# Minibinder design against RNA polymerase subunit sigma-70

The target is RNA polymerase subunit sigma-70 from Microbacteriaceae.

Target sequence: MDESPSDAALWLEAVSGTESSFGVVYDRYRRHIFRKAYARVRNVHDAEDVVAMVFLEAWRKRSEVRFVDGSLRPWLLVVTVNVTLNRERTDRRYRRLLSKLPAGEHVPDASTAVHDMIEHQESAADIQVAMAKLSAAEQRIVELCLVEELPLAAAAAALDIPVGTVKSRLHRARKRLRVELGTTLTAREVPS

Starting binder sequence: MKTEREKLIEEQEELVKAIAKAHPDPSTKLLVEIMTRVFKVYIHDEDYDEAREVLEELREVLNR

Here is the predicted structure of the unmutated complex.
Amino acid sequence: MDESPSDAALWLEAVSGTESSFGVVYDRYRRHIFRKAYARVRNVHDAEDVVAMVFLEAWRKRSEVRFVDGSLRPWLLVVTVNVTLNRERTDRRYRRLLSKLPAGEHVPDASTAVHDMIEHQESAADIQVAMAKLSAAEQRIVELCLVEELPLAAAAAALDIPVGTVKSRLHRARKRLRVELGTTLTAREVPS
Amino acid sequence: MKTEREKLIEEQEELVKAIAKAHPDPSTKLLVEIMTRVFKVYIHDEDYDEAREVLEELREVLNR
Repeated sequence: MDESPSDAALWLEAVSGTESSFGVVYDRYRRHIFRKAYARVRNVHDAEDVVAMVFLEAWRKRSEVRFVDGSLRPWLLVVTVNVTLNRERTDRRYRRLLSKLPAGEHVPDASTAVHDMIEHQESAADIQVAMAKLSAAEQRIVELCLVEELPLAAAAAALDIPVGTVKSRLHRARKRLRVELGTTLTAREVPS
Repeated sequence: MKTEREKLIEEQEELVKAIAKAHPDPSTKLLVEIMTRVFKVYIHDEDYDEAREVLEELREVLNR
């Protein structure tokens, strides 16, 4: 039995002025978002900045939220992917915003937790290298459907695009990933 | 009597086992993991034409 409040309930409370409900959402997702950000940026401080940018962006777009079966997870993953893919442009904008945060709101050093996350992410890092060869639209589909294992319908709902578009992007992404992974993997088959 | 879905899943599992035996290197293991995730997406969506295409690609990996 799940006694925890749903994401939808927490989000409604937060938007209505109950700030602690937003904190619960933050705690629920921050470690997962950190792992995803670190897989791409490979820098603890940059990954922490991405986490902050994701939650700031999610709050800014809070009226555009799309729950799938009461879960914020698919939509929050879309926000995460968008922030991560546009890192250079987003990073410049949000570094300015982040410099305005009070120092006491910074998360303490999590180097031990980061080591655990890094070790757990080794396979995902190889996937991220291959993904860099895809278009942004294809990368979103791979992240949502293959990395996060969302059903196609859930990814389509979270992205607000037709399921057919998700399917066509996944088809193209699959073909490109096979080429990129096949080329990379063939080059790596002679280690010693 | 096996459904189309069950037949595809059984074939995918057999191909993965065969590839692991024939090509035990970490590089091929990663490729097969990715292809397995794609296959599962198509099975969940009941897109059996695309699922079959993934199986053909797995056969190509096996025969390399």

All structures and binding outcomes here are computed, and none has been measured.

## The surface around target Arg174 and Arg178

The first candidate is D25H/L30M/Y42Q. Binder Asp25 sits in a loop with no lasting target contact. On helix 2, Leu30 rests against target Asp126, and Tyr42 lies on target Leu170 while hydrogen-bonding to Arg174. When these replacements are applied, binding is predicted to weaken. No reliable pose emerges, so the cause is unclear, though losing the aromatic ring over target Leu170 may contribute.

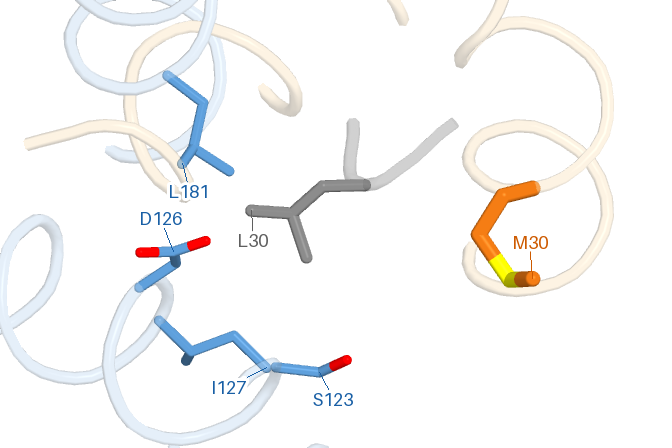
L30M, overlaid on the parent's pose, near target Ser123, Asp126, Ile127 and Leu181, with the old side chain gray, the new one orange and target residues blue. These views use one predicted model apiece and draw its polar contacts as dashes; the description keeps to bonds found in a majority of the models.

Y42D/E57Q changes binder Tyr42 along with Glu57 on helix 3, which forms salt bridges with target Arg174 and Lys175 and leans on Arg178. The predicted outcome for binding is a steep decline. The binder cannot be placed with confidence. Giving up both a ring and an acid that complements this basic patch is a plausible cause, and the starting design remains the parent sequence.

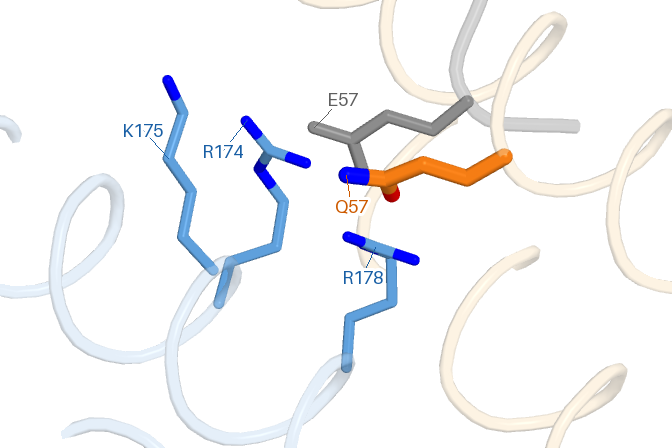
E57Q beside target Arg174, Lys175 and Arg178.

In E33D/E53S, binder Glu33 on helix 2 only grazes target Ser123, whereas Glu53 on helix 3 pairs with target Arg174 and Lys175. The candidate is expected to bind better and becomes the parent sequence. Binder Asp33 brushes target Ile127, and Ser53 hydrogen-bonds to target Arg174. Binder Glu57 gains a salt bridge to target Arg178, while Glu60 stops packing against that arginine. Thinning a crowded cluster of acids may let the rest pair more effectively, but neither replacement is tested alone.

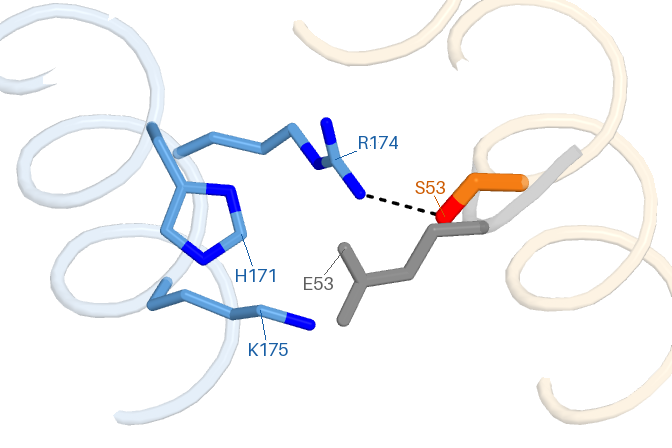
E53S beside target His171, Arg174 and Lys175.

L31A/V41P/E60F alters both contact helices. Binder Leu31 lies against target Arg178 and Leu181, Val41 against target Cys145 and Leu152, and Glu60 forms a salt bridge with target Arg178. With these replacements, binding should weaken sharply. No dependable pose is found. Proline probably distorts helix 2 because it lacks a backbone amide hydrogen, and alanine offers much less nonpolar surface than leucine.

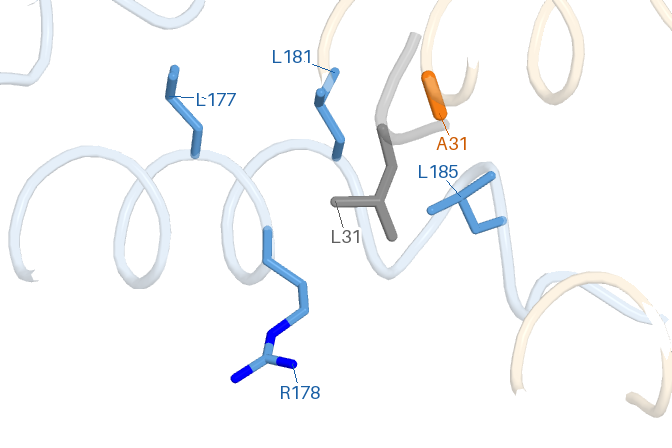
L31A among target Leu177, Arg178, Leu181 and Leu185.

## The rim near target Leu181 and Leu185

The next candidate is S27R/E50Q. Binder Ser27, early in helix 2, lightly touches target Leu181 and Leu185, and Glu50 on helix 3 has a salt bridge to target Arg174. The modelled outcome is an improvement, and both replacements enter the parent sequence. Binder Arg27 forms a salt bridge with target Asp126, rests on Thr184 and hydrogen-bonds to the backbone of Glu180. Binder Gln50 holds target Arg174 through a hydrogen bond. The gain could come from arginine's reach, from shedding another clustered acid, or from both.

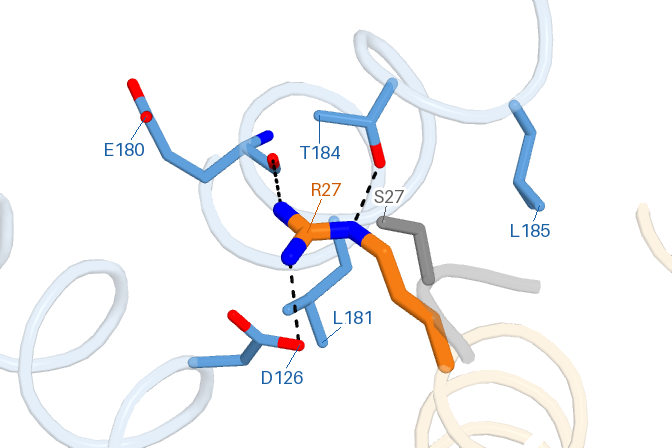
S27R among target Asp126, Glu180, Leu181, Thr184 and Leu185.

L31I/V61L exchanges nonpolar side chains. Binder Leu31 contacts target Arg178 and Leu181, and Val61 on helix 3 just reaches target Arg178. The pair is predicted to make the binder bind worse. Binder Ile31 keeps target Leu181 but loses Arg178, while Leu61 only skims target Leu185. Isoleucine branches closer to the backbone and may fit this site less well than leucine, although Leu61 could share the cost.

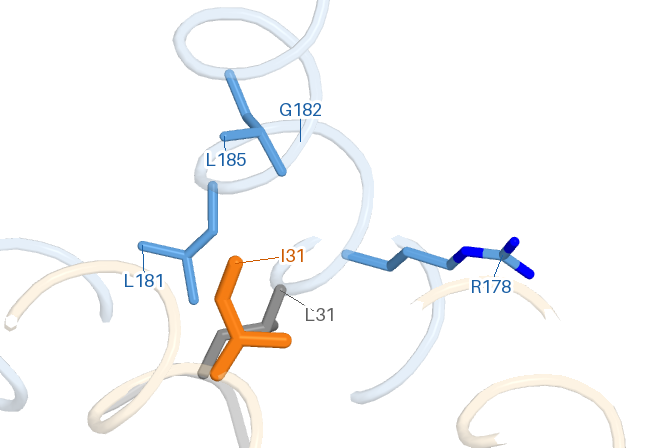
L31I near target Arg178, Leu181, Gly182 and Leu185.

E60V/V61A removes binder Glu60's salt bridge to target Arg178 and Val61's faint contact with the same residue. When it is applied, binding should stay about the same, so the parent sequence is kept. Neither new residue makes lasting contact with the target. This end of helix 3 seems to contribute little, perhaps because an exposed salt bridge competes with water.

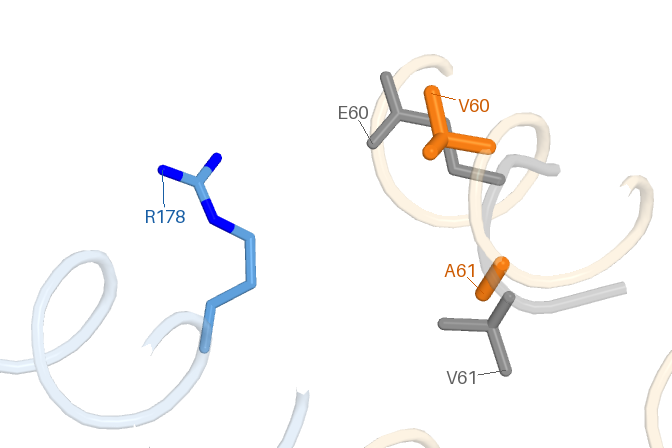
E60V/V61A near target Arg178.

## Target Leu146 to Leu152 and the neighboring helix

In P26V/R37I/E57L, binder Pro26 at the start of helix 2 grazes target Ser123, and Glu57 pairs with target Arg174. Binder Arg37, midway along helix 2, lies on target Leu146, hydrogen-bonds to the backbone of Leu146 and Val147, and forms a salt bridge with Glu149. The computed outcome is a large decline in binding. There is no trustworthy pose, but isoleucine and leucine cannot reproduce the polar contacts of the residues they replace, which is a likely explanation.

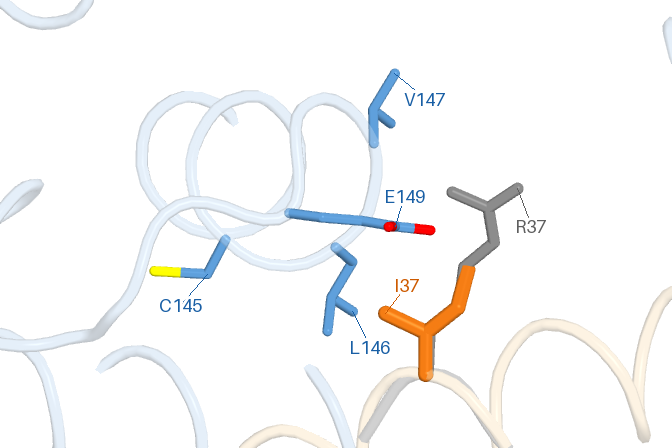
R37I, overlaid on the parent's pose, beside target Cys145, Leu146, Val147 and Glu149.

R37P/D45Y/S53Q again changes binder Arg37. It also replaces Asp45, which rests on target Leu152 and pairs with Lys167 from the end of helix 2, and Ser53, which hydrogen-bonds to target Arg174. This candidate is expected to bind far worse. Its placement is uncertain. A proline within the helix and the loss of charge pairing at both 37 and 45 could each be responsible.

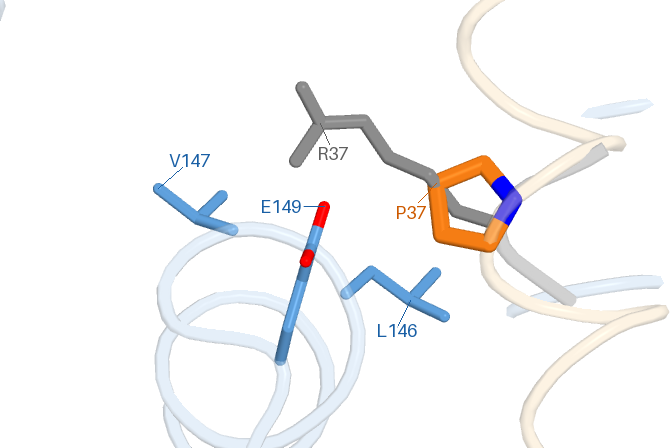
R37P, overlaid on the parent's pose, beside target Leu146, Val147 and Glu149.

R27A/Q50M replaces binder Arg27, which contacts target Asp126, Glu180 and Thr184, and Gln50, which hydrogen-bonds to target Arg174. With both applied, binding should be largely unchanged, and the parent sequence stays. Binder Ala27 touches target Leu185, Met50 settles against target His171, and Ser53 adds a hydrogen bond to target Arg174 involving the backbone. Either the arginine at 27 matters less than its contacts suggest, or the methionine makes up for its loss.

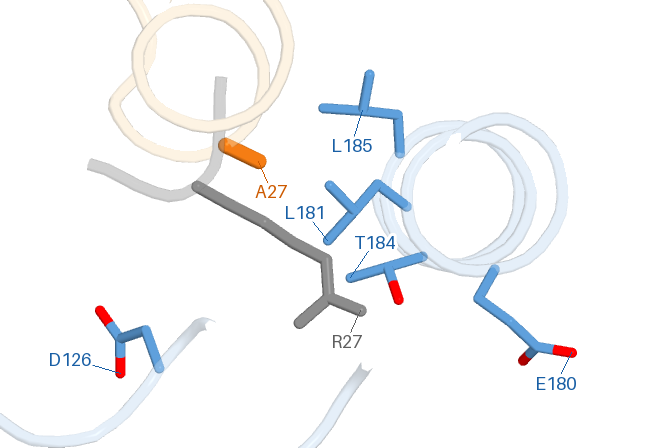
R27A among target Asp126, Glu180, Leu181, Thr184 and Leu185.

L31I/Y42T changes binder Leu31, seated on target Arg178 and Leu181, and Tyr42, which covers target Leu170 and Arg174 and hydrogen-bonds to the latter. The predicted outcome is about no change, and the candidate is not carried forward. The binder, however, adopts a different pose, with Ile31 against target Phe22 and Trp59 and Thr42 making no persistent contact. The result therefore does not show that the original site tolerates these replacements.

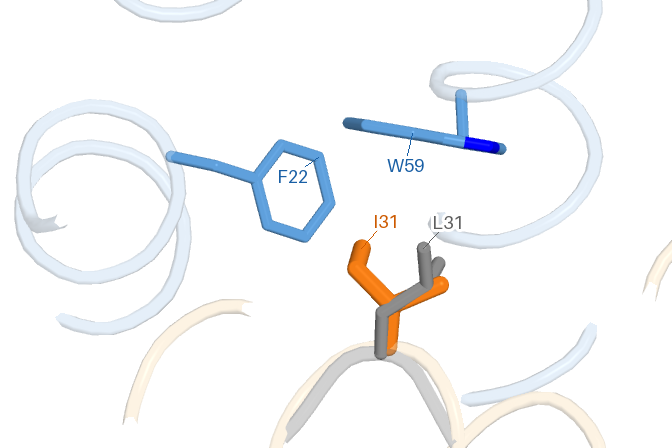
L31I, with the parent binder overlaid on the new pose, near target Phe22 and Trp59.

L30I/L31R/R37T lies entirely on helix 2. Binder Leu30 nestles among target Ser123, Asp126, Ile127 and Leu181, Leu31 meets target Arg178 and Leu181, and Arg37 holds the target's Leu146 to Glu149 stretch. The candidate is predicted to bind much worse. No convincing pose results. Binder Arg31 would bring positive charge close to target Arg178, and threonine is probably too short to stand in for Arg37.

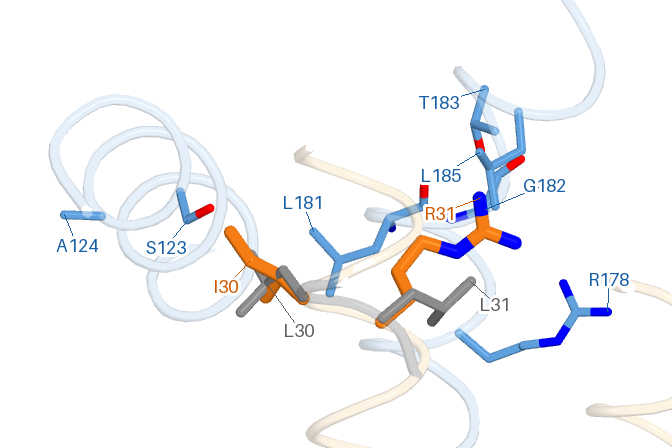
L30I/L31R, overlaid on the parent's pose, near target Ser123, Arg178, Leu181 and Leu185.

R37L/Q50R replaces binder Arg37, the partner of target Leu146, Val147 and Glu149, and Gln50, which hydrogen-bonds to target Arg174. When it is applied, binding should fall markedly. The model cannot settle on a pose. Leucine's side chain donates no hydrogen bonds, and an arginine at 50 would face an already basic patch, so either could be costly.

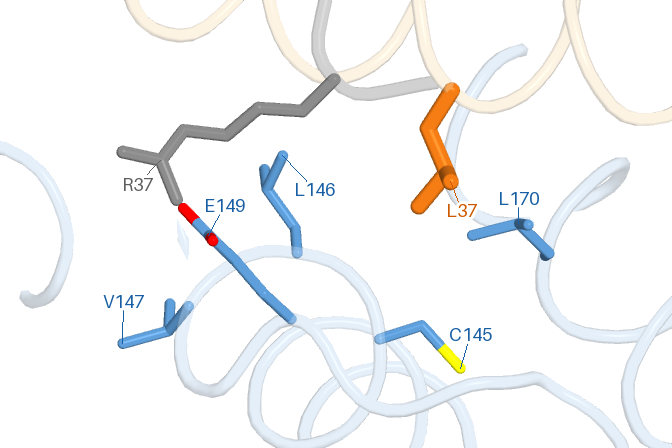
R37L near target Cys145, Leu146, Val147, Glu149 and Leu170.

T28V/L31F/R37E changes binder Thr28, which skims target Leu185 from helix 2, along with Leu31 on target Arg178 and Leu181 and Arg37 beside target Glu149. The modelled outcome is a severe decline in binding. Binder Val28 and Phe31 both pack against target Leu185, and Phe31 keeps the leucine's contacts. Binder Glu37 still touches target Leu146, but it loses the backbone hydrogen bonds and places a negative charge near target Glu149. These penalties appear to outweigh any benefit from the extra packing.

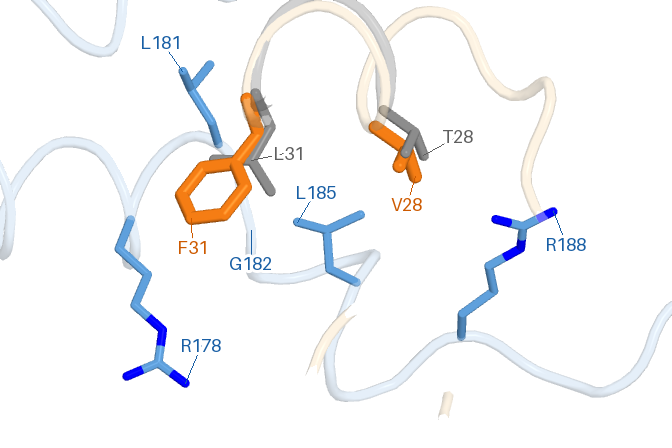
T28V/L31F near target Arg178, Leu181, Leu185 and Arg188.

P26V/R37K replaces binder Pro26, in slight contact with target Ser123, and exchanges Arg37 for another basic residue at target Leu146, Val147 and Glu149. The candidate is expected to bind far worse. Binder Val26 has no stable contact. Lys37 keeps the packing on target Leu146 and the salt bridge to Glu149, but loses the backbone hydrogen bonds. This suggests that arginine's guanidinium group supplies more than charge, although removing the proline may also matter.

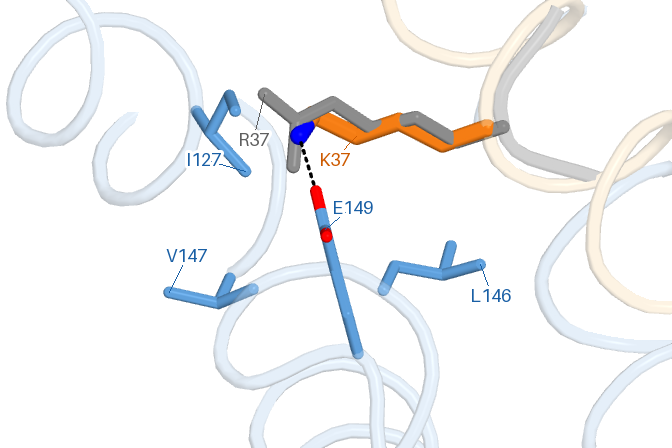
R37K beside target Ile127, Leu146, Val147 and Glu149.

In V41Q/Q50M/E57D, binder Val41 on helix 2 sits against target Leu152 and Leu170, Gln50 hydrogen-bonds to target Arg174, and Glu57 forms a salt bridge with that same arginine. With these replacements, binding should strengthen, and the candidate becomes the parent sequence. Binder Gln41 hydrogen-bonds to the backbone of target Cys145, Leu150 and Leu152 while still packing on Leu152. Binder Met50 lies on target His171, and Asp57 pairs with both target Arg174 and Arg178. Binder Ser53 gains a backbone hydrogen bond with target Arg174, against which Tyr42 no longer packs. Glutamine's amide seems well suited to the target's exposed backbone, but the credit cannot be divided among the replacements.

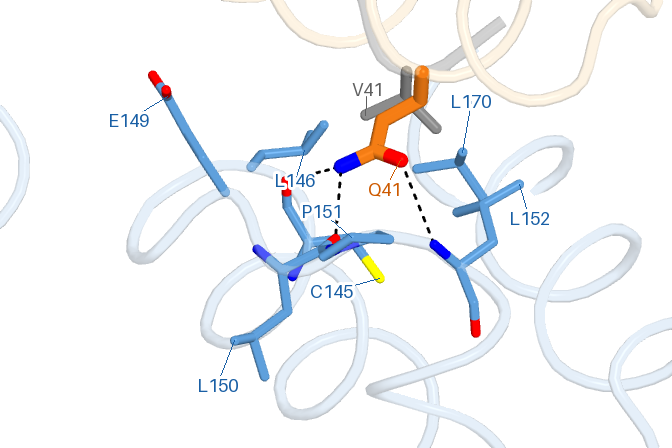
V41Q among target Cys145, Leu146, Glu149, Leu150, Pro151, Leu152 and Leu170.

## The whole interface

That candidate is the best overall. It differs from the start by S27R/E33D/V41Q/E50M/E53S/E57D and is predicted to bind far better, with a confidently modelled interface.

Final binder sequence: MKTEREKLIEEQEELVKAIAKAHPDPRTKLLVDIMTRVFKQYIHDEDYDMARSVLEDLREVLNR

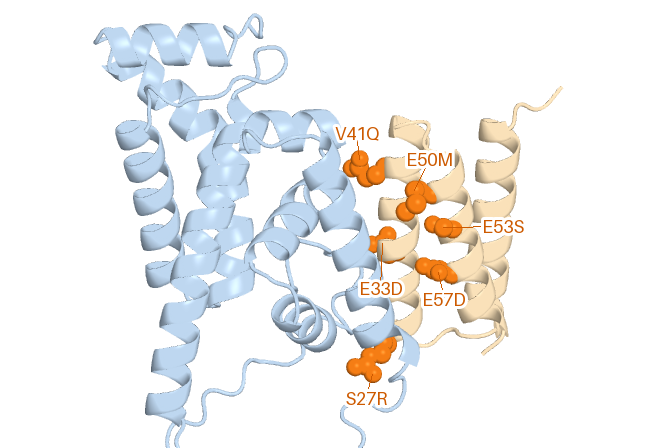
The whole final complex, with the target pale blue, the binder pale orange and the side chains that differ from the start as orange spheres.

## What the target wants from a binder

The predictions favor polar side chains on helix 2 that reach the target's backbone from Cys145 to Leu152. The clearest case is binder Arg37, which also pairs with target Glu149. Every candidate that replaces it fares far worse, even with lysine, though each carries other replacements too. Binder Gln41 extends this hydrogen bonding, and Asp45 complements target Lys167.

Nonpolar packing supports those bonds. The favored design keeps binder Leu30 and Leu31 against target Leu181, Val38 on target Leu146 and Arg174, and Tyr42 on target Leu170.

On helix 3, the predictions favor an acid at binder position 57, facing target Arg174 and Arg178, with uncharged neighbors: a small polar serine at 53 and a methionine at 50 against target His171. Binder positions 60 and 61 appear more tolerant, as may position 27, where arginine pairs with target Asp126.

The predictions argue against proline in the middle of helix 2, an acid beside target Glu149, added positive charge facing the target's arginines, and trading backbone hydrogen bonds for nonpolar bulk.